User: One helical leucine on this target, a transcriptional repressor from Opitutae, meets a nanobody's framework, CDR1 and CDR3 alike.

Target: MQLEPQYKELLNNALELSGQRATKQREHIYALLLQKRNHPTAEEVYVRAKEDMPTISLATVYNCLEALAETKLIRQVNFEREPTRYCPNLTKHAHFYCRESGEIVDVDLSDKLLDELMKVLPAGFTAKHIEISYDGACNDCHD

Starting nanobody: EVQLVESGGGVVQPGGSLRLSCVASRIKVRLYHMAWYRQTPGNQRDWLATIDIFGKIDYADSVKGRFTVSRDNAKNTVYLQMNSLRPEDTALYYCRDLTFDYWGQGTLVTVSS

Predicted structure:
């Protein structure tokens, strides 16, 4: 599987900044996440990776996902009592977990909204990070 | 280590213009979400503008139409062109990498008659 040149350059730069080496496995795993944005678990990534890399181990997949997460190229998406899922979306967004379908949907967050949220902090407080998650029902579940 | 270095600040009269530069090291500005902020004494940093990795640019209402963000990938630099400056634009201006959350040291802009 081949990354677009832009993403390959981004991957190599991000791995270098994290003090990590680029590998074929890390490149392939990142390409899989970008190809289909369905917030997979590590096991779901593993199943897909074996199609092109039959000898890849689940342990290697976890290592690749951990390395990619350290670079901030992907995010771990955690909801209570759910396995960790992975998201390659680099825009500012929240995650909505639909309780009935089990689907996770990206919800765009504007920089204006995030700036307003930072202003809620007391004077002298500085946040490095805001994380927003929703746990609720989608269209098919309520009327 | 990643460094963001702002420059181009100075003293200017109301209605004047300045162009700020943010030179990055060890990250490519084309590949990261880059933003400009400003800060007045005793206040939190205010978001002004973002240029994202897809080339989308957003501005705060307070500066829309007066400020323009751009980047030069060959020089690894993000710019903030500030026109029609007002005394309330007096602040310390910061460049920020939103992806890895690196900040520059800031460059001072003073708008006074």
């Amino acid at each position: 599987m081949q990354l677009e040149p832009q993403y390959k350059e981004l991957l190599n730069n991000a791995l270098e900044l994290s003090g990590q080496r680029a590998t074929k496995q890390r490149e392939h795993i990142y390409a899989l996440l970008l190809q289909k944005r369905n917030h997979p678990t590590a096991e779901e990534v593993y199943v897909r990776a074996k199609e092109d890399m039959p000898t890849i181990s689940l342990a290697t997949v976890y290592n690749c996902l951990e390395a990619l997460a350290e670079t901030k190229l992907i995010r771990q998406v955690n909801f209570e009592r759910e396995p960790t899922r992975y998201c390659p979306n680099l825009t500012k967004h929240a995650h909505f977990y639909c309780r009935e379908s089990g689907e996770i949907v990206d919800v765009d967050l504007s920089d204006k909204l995030l700036d307003e949220l930072m202003k809620v902090l007391p004077a002298g407080f500085t946040a490095k990070h805001i994380e927003i998650s929703y746990d609720g029902a989608c269209n098919d579940c309520h009327d | 280590e990643v460094q963001l270095v702002e420059s181009g600040g100075g003293v200017v009269q109301p209605g004047g213009s300045l162009r700020l530069s943010c030179v990055a090291s060890r990250i490519k500005v084309r590949l990261y979400h880059m933003a400009w902020y400003r800060q007045t004494p005793g206040n939190q940093r205010d978001w002004l503008a973002t240029i994202d990795i897809f080339g989308k640019i957003d501005y705060a209402d307070s500066v829309k139409g007066r400020f323009t963000v751009s980047r030069d990938n060959a020089k690894n630099t993000v710019y903030l062109q500030m026109n029609s400056l007002r005394p309330e634009d007096t602040a310390l201006y910061y460049c920020r990498d939103l992806t890895f959350d690196y900040w520059g040291q800031g460059t001072l802009v003073t708008v006074s008659s």

How do they fit together?

Model: All structures and outcomes here are computed predictions, untested by experiment. Numbering runs sequentially along each chain, with no antibody scheme. That leucine is target L17. CDR1 also meets target E9, L10, N13 and L90, CDR3 reaches target T71 and K72, and the framework rests against the target helix spanning D111 to K119.

User: Binder R30 forms a salt bridge with target E9, and binder L31 lies against target E9 and L10. What would you expect R30K/L31A to do to binding?

Model: Probably weaken it. No reliable binding pose emerges. Lysine keeps the charge while alanine gives up nonpolar surface, so L31A is the likelier cause, though neither is isolated.

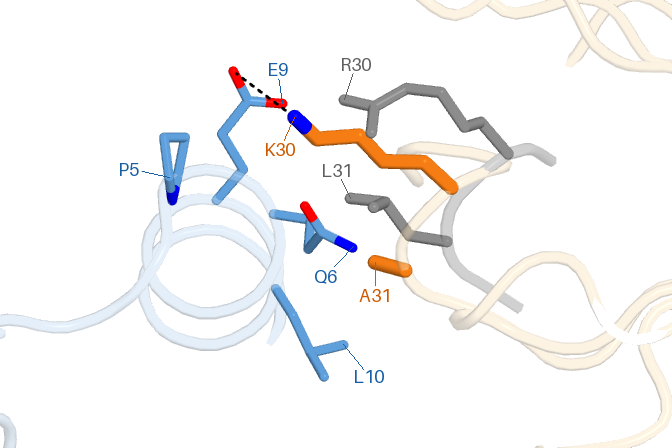
R30K/L31A near target P5, Q6, E9 and L10, with old side chains gray, new ones orange and target residues blue. These views use one predicted model apiece and draw its polar contacts as dashes; the text goes by what most predictions agree on, which may be fewer bonds.

User: Binder F100 contacts target L17, T71 and K72. What happens to affinity with L31N/F100L, which also replaces the leucine against target E9 and L10?

Model: Predicted affinity falls, and the binder's placement becomes uncertain. One mutation makes a nonpolar contact polar and the other removes a ring; either could be responsible.

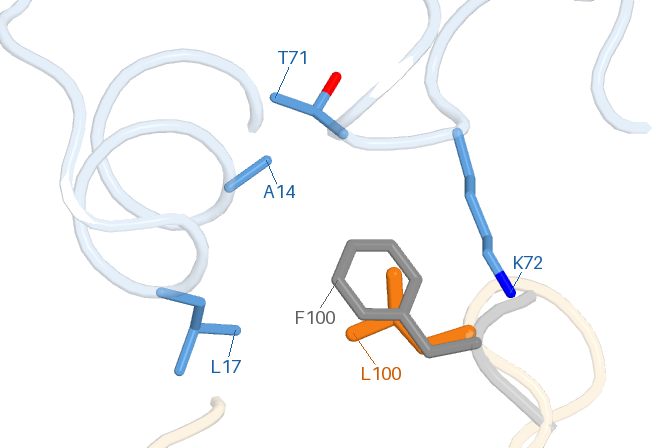
F100L beside target A14, L17, T71 and K72.

User: Binder K28 and R30 both form salt bridges with target E9. Should K28D/R30K go into affinity maturation?

Model: It is optional; predicted binding seems unaffected. Binder K30 keeps its bridge, while D28 only grazes target N13, suggesting that the bridge from position 28 is dispensable. The starting design stays.

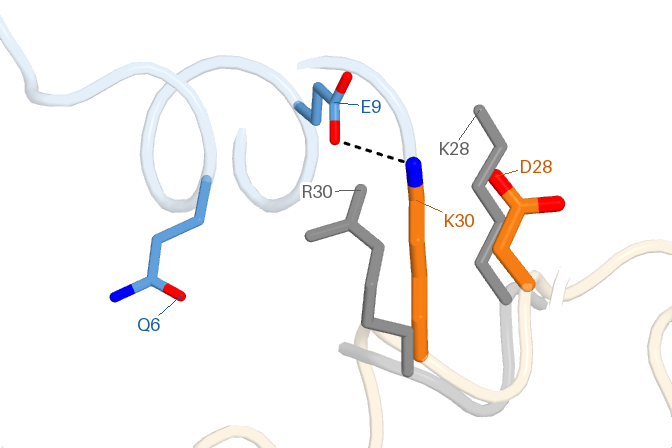
K28D/R30K beside target Q6 and E9.

User: Binder T99 brushes target K72, next to where F100 meets target L17, T71 and K72. How would a T99D/F100R variant fare?

Model: Likely worse than the starting design. There is no dependable pose to inspect, but arginine near target K72 could bring charge repulsion.

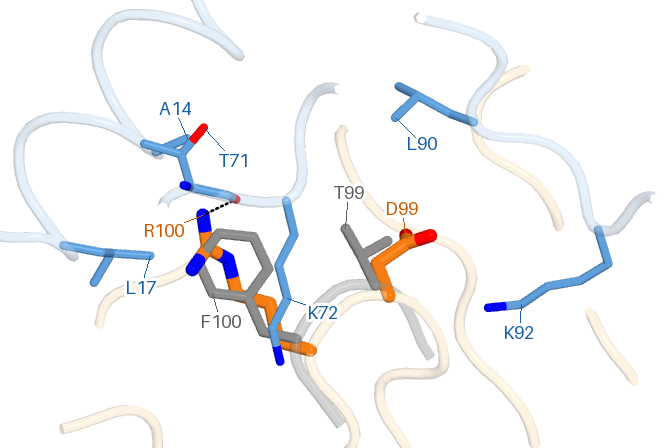
T99D/F100R with target A14, L17, T71, K72, L90 and K92.

User: Binder D58 sits near the similarly charged target D111. Will D58P/F100L, which also replaces the ring against target L17, T71 and K72, let the binder engage more strongly?

Model: No, less strongly, by prediction, and without a settled pose. Two losing variants now share F100L, which casts suspicion on it without clearing the proline.

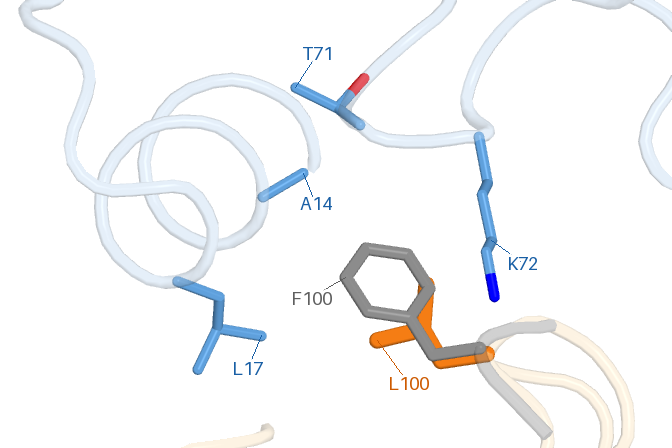
F100L near target A14, L17, T71 and K72.

User: Binder L31 rests on target E9 and L10, while binder L98 skims target K92 and D111. What would you expect L31V/L98I to do to binding, if anything?

Model: Probably nothing, so neither is kept. Valine retains both contacts and adds target Q6, and isoleucine remains peripheral. CDR2 gains contact with target Q6 and Y7, perhaps offsetting binder H33 leaving target L90 and binder F100 leaving target L17.

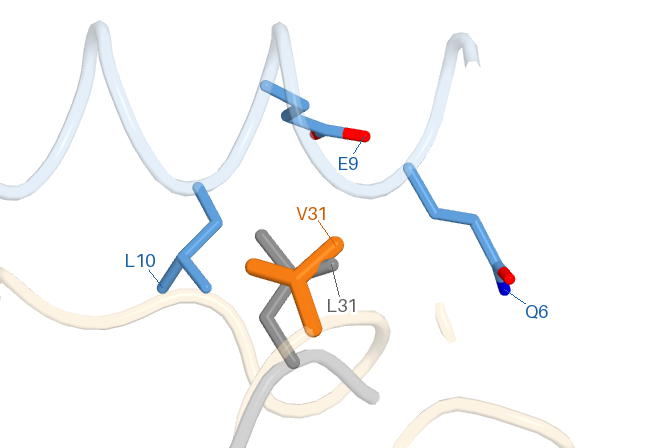
L31V with target Q6, E9 and L10.

User: Binder Y32 lies against target L10 and hydrogen-bonds to N13; binder F54 grazes target Y7 and T91. What happens to affinity with Y32F/F54P?

Model: Predicted affinity holds steady, and the starting design stays. Binder F32 keeps target L10 without the hydrogen bond, and the proline has no lasting contact. The ring at 32 may matter more than its hydroxyl.

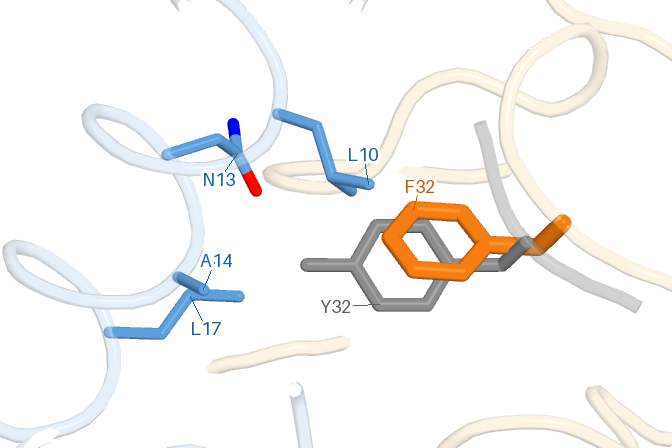
Y32F with target L10, N13, A14 and L17.

User: Binder I57 has no stable target contact, and L98 only just reaches target K92 and D111. Should I57L/L98E go into affinity maturation?

Model: Yes; it seems to boost predicted binding, and becomes the best design so far. Binder E98 forms a salt bridge with target K92, which plausibly outweighs having acidic target D111 nearby. Binder L57 stays off the target, though an indirect contribution is possible.

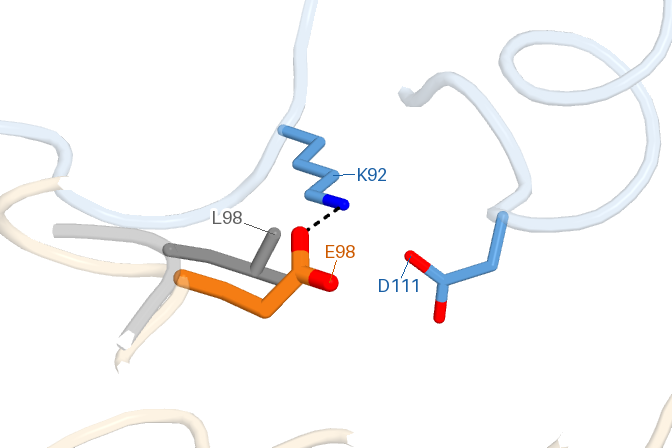
L98E beside target K92 and D111.

User: Binder E98 now pairs with target K92, and binder F100 leans on target K72. How would E98L/F100R fare against the best design so far?

Model: Likely far worse, with no trustworthy pose. Removing the salt bridge while placing a positive charge near target K72 may compound two penalties.

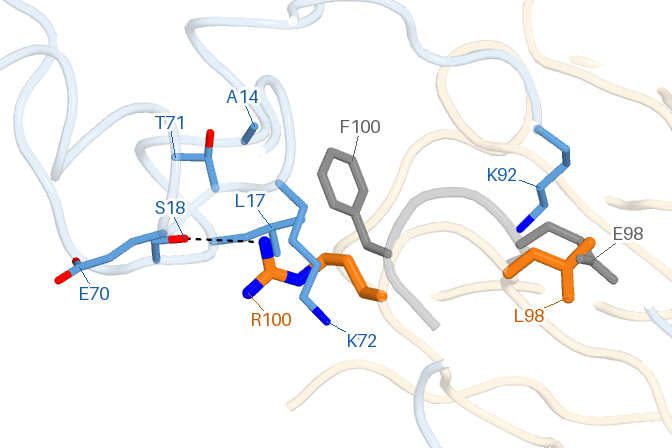
E98L/F100R with target A14, L17, S18, E70, T71, K72 and K92.

User: Binder I53 now just brushes target Q6, and binder D58 remains near target D111. Will I53F/D58P let the binder engage more strongly?

Model: Yes, more strongly in the prediction, and both carry forward. Binder F53 nestles against target Q6, Y7, L10 and L90, apparently filling a largely nonpolar patch. Proline removes a negative charge near target D111, although binder T50 loses its hydrogen bond there. Either mutation could supply the gain.

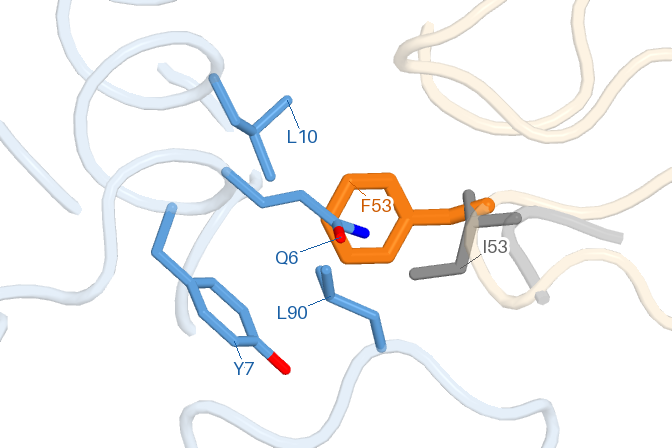
I53F among target Q6, Y7, L10 and L90.

User: Binder I27 touches target L17, and binder L31 touches target E9, L10 and N13. What would you expect I27A/L31E to do to binding?

Model: Probably weaken it. Alanine loses target L17. Glutamate hydrogen-bonds to target N13 but approaches the like-charged E9, and binder Y32 loses its hold on N13. Lost packing and repulsion are both plausible causes.

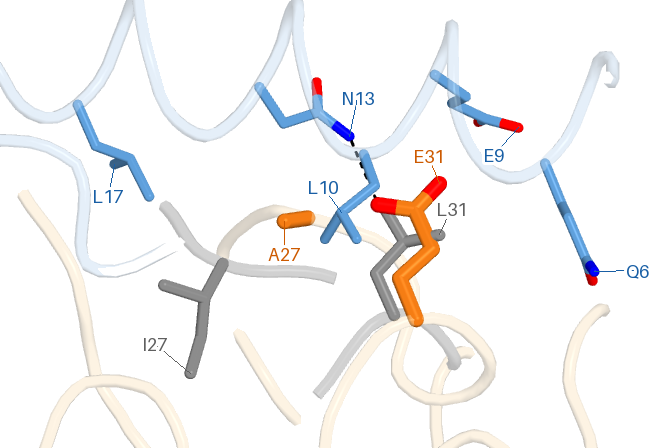
I27A/L31E with target Q6, E9, L10, N13 and L17.

User: Binder L31 covers target E9, L10 and N13, and binder Y32 shares the latter two. What happens to affinity with L31Y/Y32L?

Model: Computed affinity falls. Binder Y31 touches target Q6 and hydrogen-bonds to E9, but binder L32 makes no steady contact and R30 loses its salt bridge. Binder positions 31, 32 and 53 all let go of target L10, which may explain the decline.

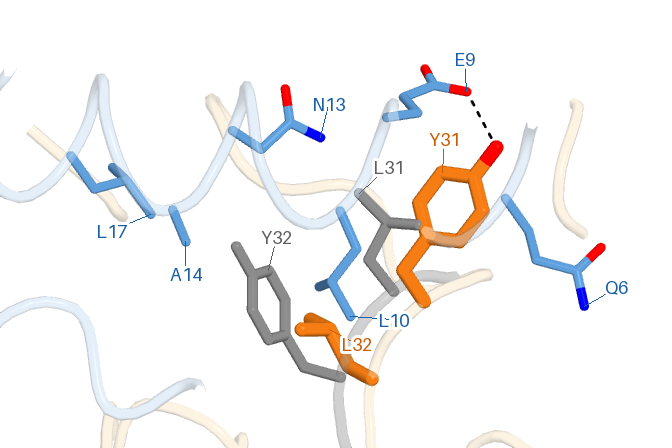
L31Y/Y32L with target Q6, E9, L10, N13, A14 and L17.

User: Binder D101 lightly touches target K128. Should D101R go into affinity maturation?

Model: No; it seems to undermine predicted binding. Arginine lies against target H129 and hydrogen-bonds to it, but also comes close to target K72. Reversing the charge near these lysines probably costs more than the new bond returns.

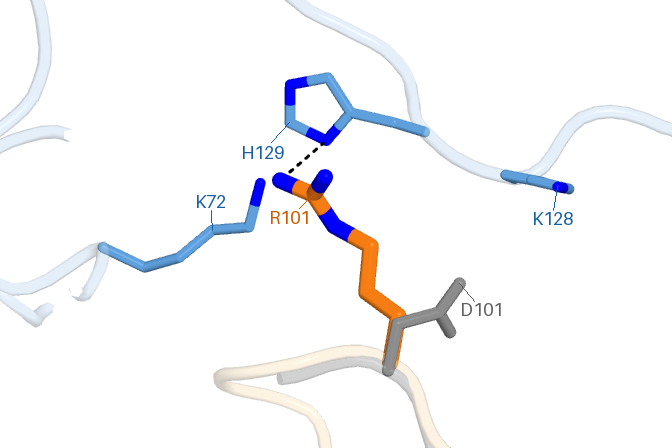
D101R with target K72, K128 and H129.

User: Binder I27 and F100 both meet target L17, with the ring also reaching target A14, T71 and K72. How would an I27R/F100L variant fare?

Model: Likely worse than the best design so far. Arginine merely grazes target N13 and L17, and leucine scarcely reaches target L17, T71 and K72. Looser packing around L17 is a reasonable explanation, with each mutation's share unknown.

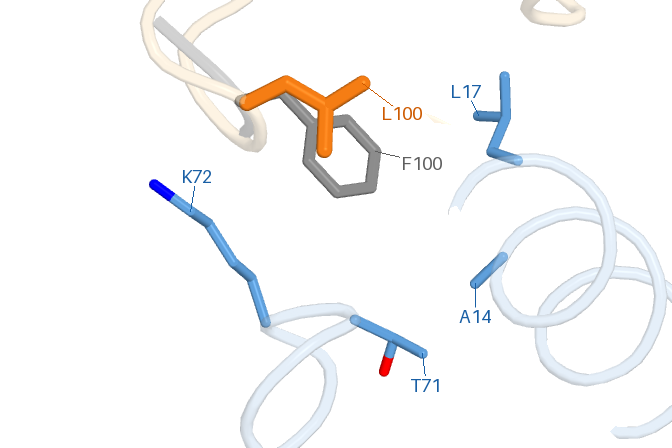
F100L alongside target A14, L17, T71 and K72.

User: Binder R30 still forms its salt bridge with target E9. Will R30Y let the binder engage more strongly?

Model: Yes, it is predicted to, and this single mutation is kept. Tyrosine both hydrogen-bonds to target E9 and lies against it. That combination may be worth more than a salt bridge between flexible side chains competing with water.

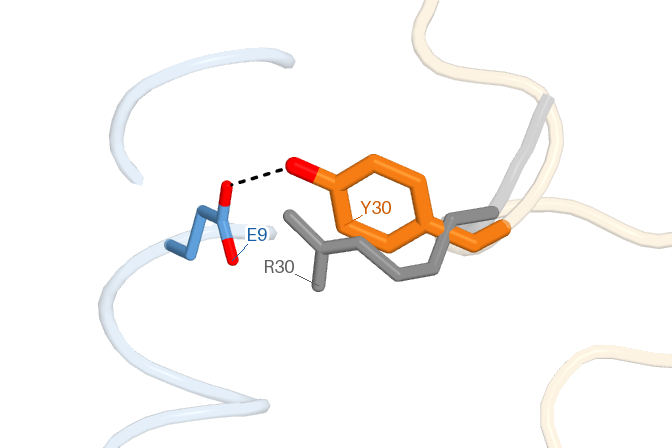
R30Y beside target E9.

User: Binder K28 now only skims target N13, while binder F100 contacts target L17, T71 and K72. What would you expect K28P/F100Q to do to binding?

Model: Probably strengthen it, so both carry forward. Binder Q100 keeps contact with target L17, hydrogen-bonds to the backbone of target T71, and bonds through its own backbone to target K72. Glutamine seems suited to this partly polar surface. Proline still only skims target N13, but may steady CDR1, where the backbone of binder R26 gains a hydrogen bond to N13. The two contributions cannot be separated.

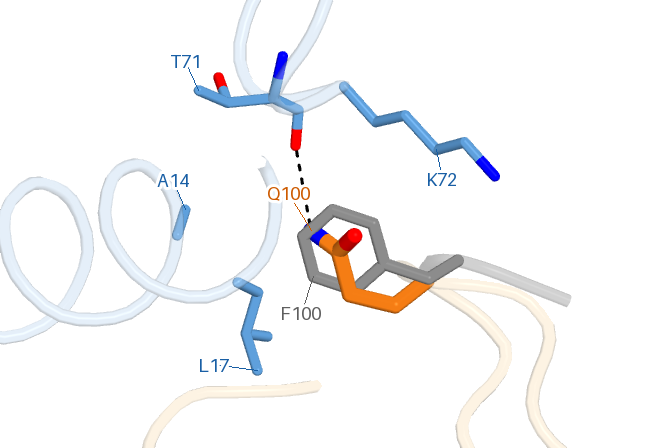
F100Q with target A14, L17, T71 and K72.

User: Binder Y32 touches target L10 and hydrogen-bonds to N13 and the A14 backbone. Binder F53 sits among target Q6, Y7, L10 and L90. What happens to affinity with Y32H/F53Y?

Model: Predicted affinity falls sharply, and no credible pose remains. Both mutations add polarity around target L10, where a smaller ring or a buried hydroxyl could be costly, but there are no contacts to confirm this.

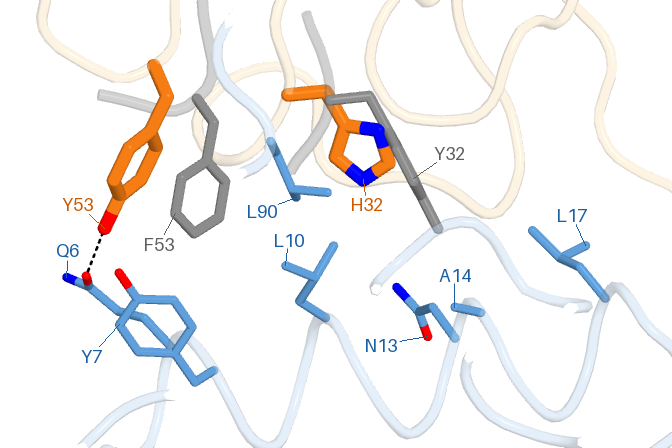
Y32H/F53Y with target Q6, Y7, L10, N13, A14, L17 and L90.

User: Which design is best overall?

Model: The one carrying K28P/R30Y/I53F/I57L/D58P/L98E/F100Q. It is predicted to bind far better than the start, with a confidently modelled interface.

Final sequence: EVQLVESGGGVVQPGGSLRLSCVASRIPVYLYHMAWYRQTPGNQRDWLATIDFFGKLPYADSVKGRFTVSRDNAKNTVYLQMNSLRPEDTALYYCRDETQDYWGQGTLVTVSS

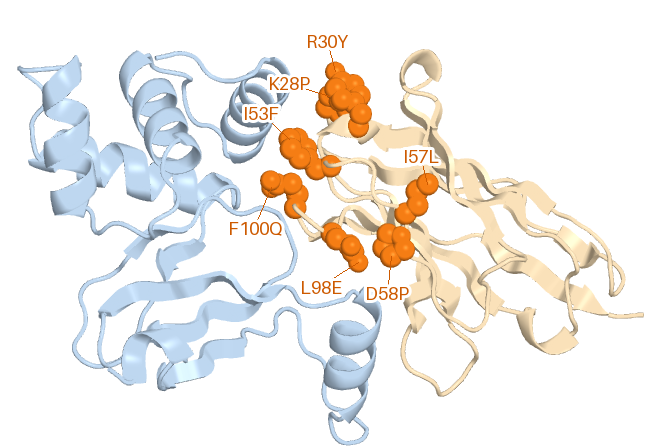
The final complex, with the target pale blue, the binder pale orange and mutated side chains as orange spheres.

User: What does this target want from a binder?

Model: The predictions favor nonpolar cover around target L10: leucine or valine at binder position 31, tyrosine or phenylalanine at 32, and phenylalanine at 53. They favor binder Y30 against target E9, binder E98 opposite target K92, and binder I27 and Q100 on target L17, with the glutamine also bonding to target T71. Of these gains, only R30Y is isolated. Binder H33 on target L90, and binder D46, W47 and D61 along the target's D111 to K119 helix, also carry the interface but are never varied.

The predictions disfavor variants with arginine at binder position 100 or 101, near target K72, or leucine at 100. They also count against variants with alanine or arginine at 27, alanine, asparagine or glutamate at 31, or combinations that uncover target L10 or surround it with more polar rings.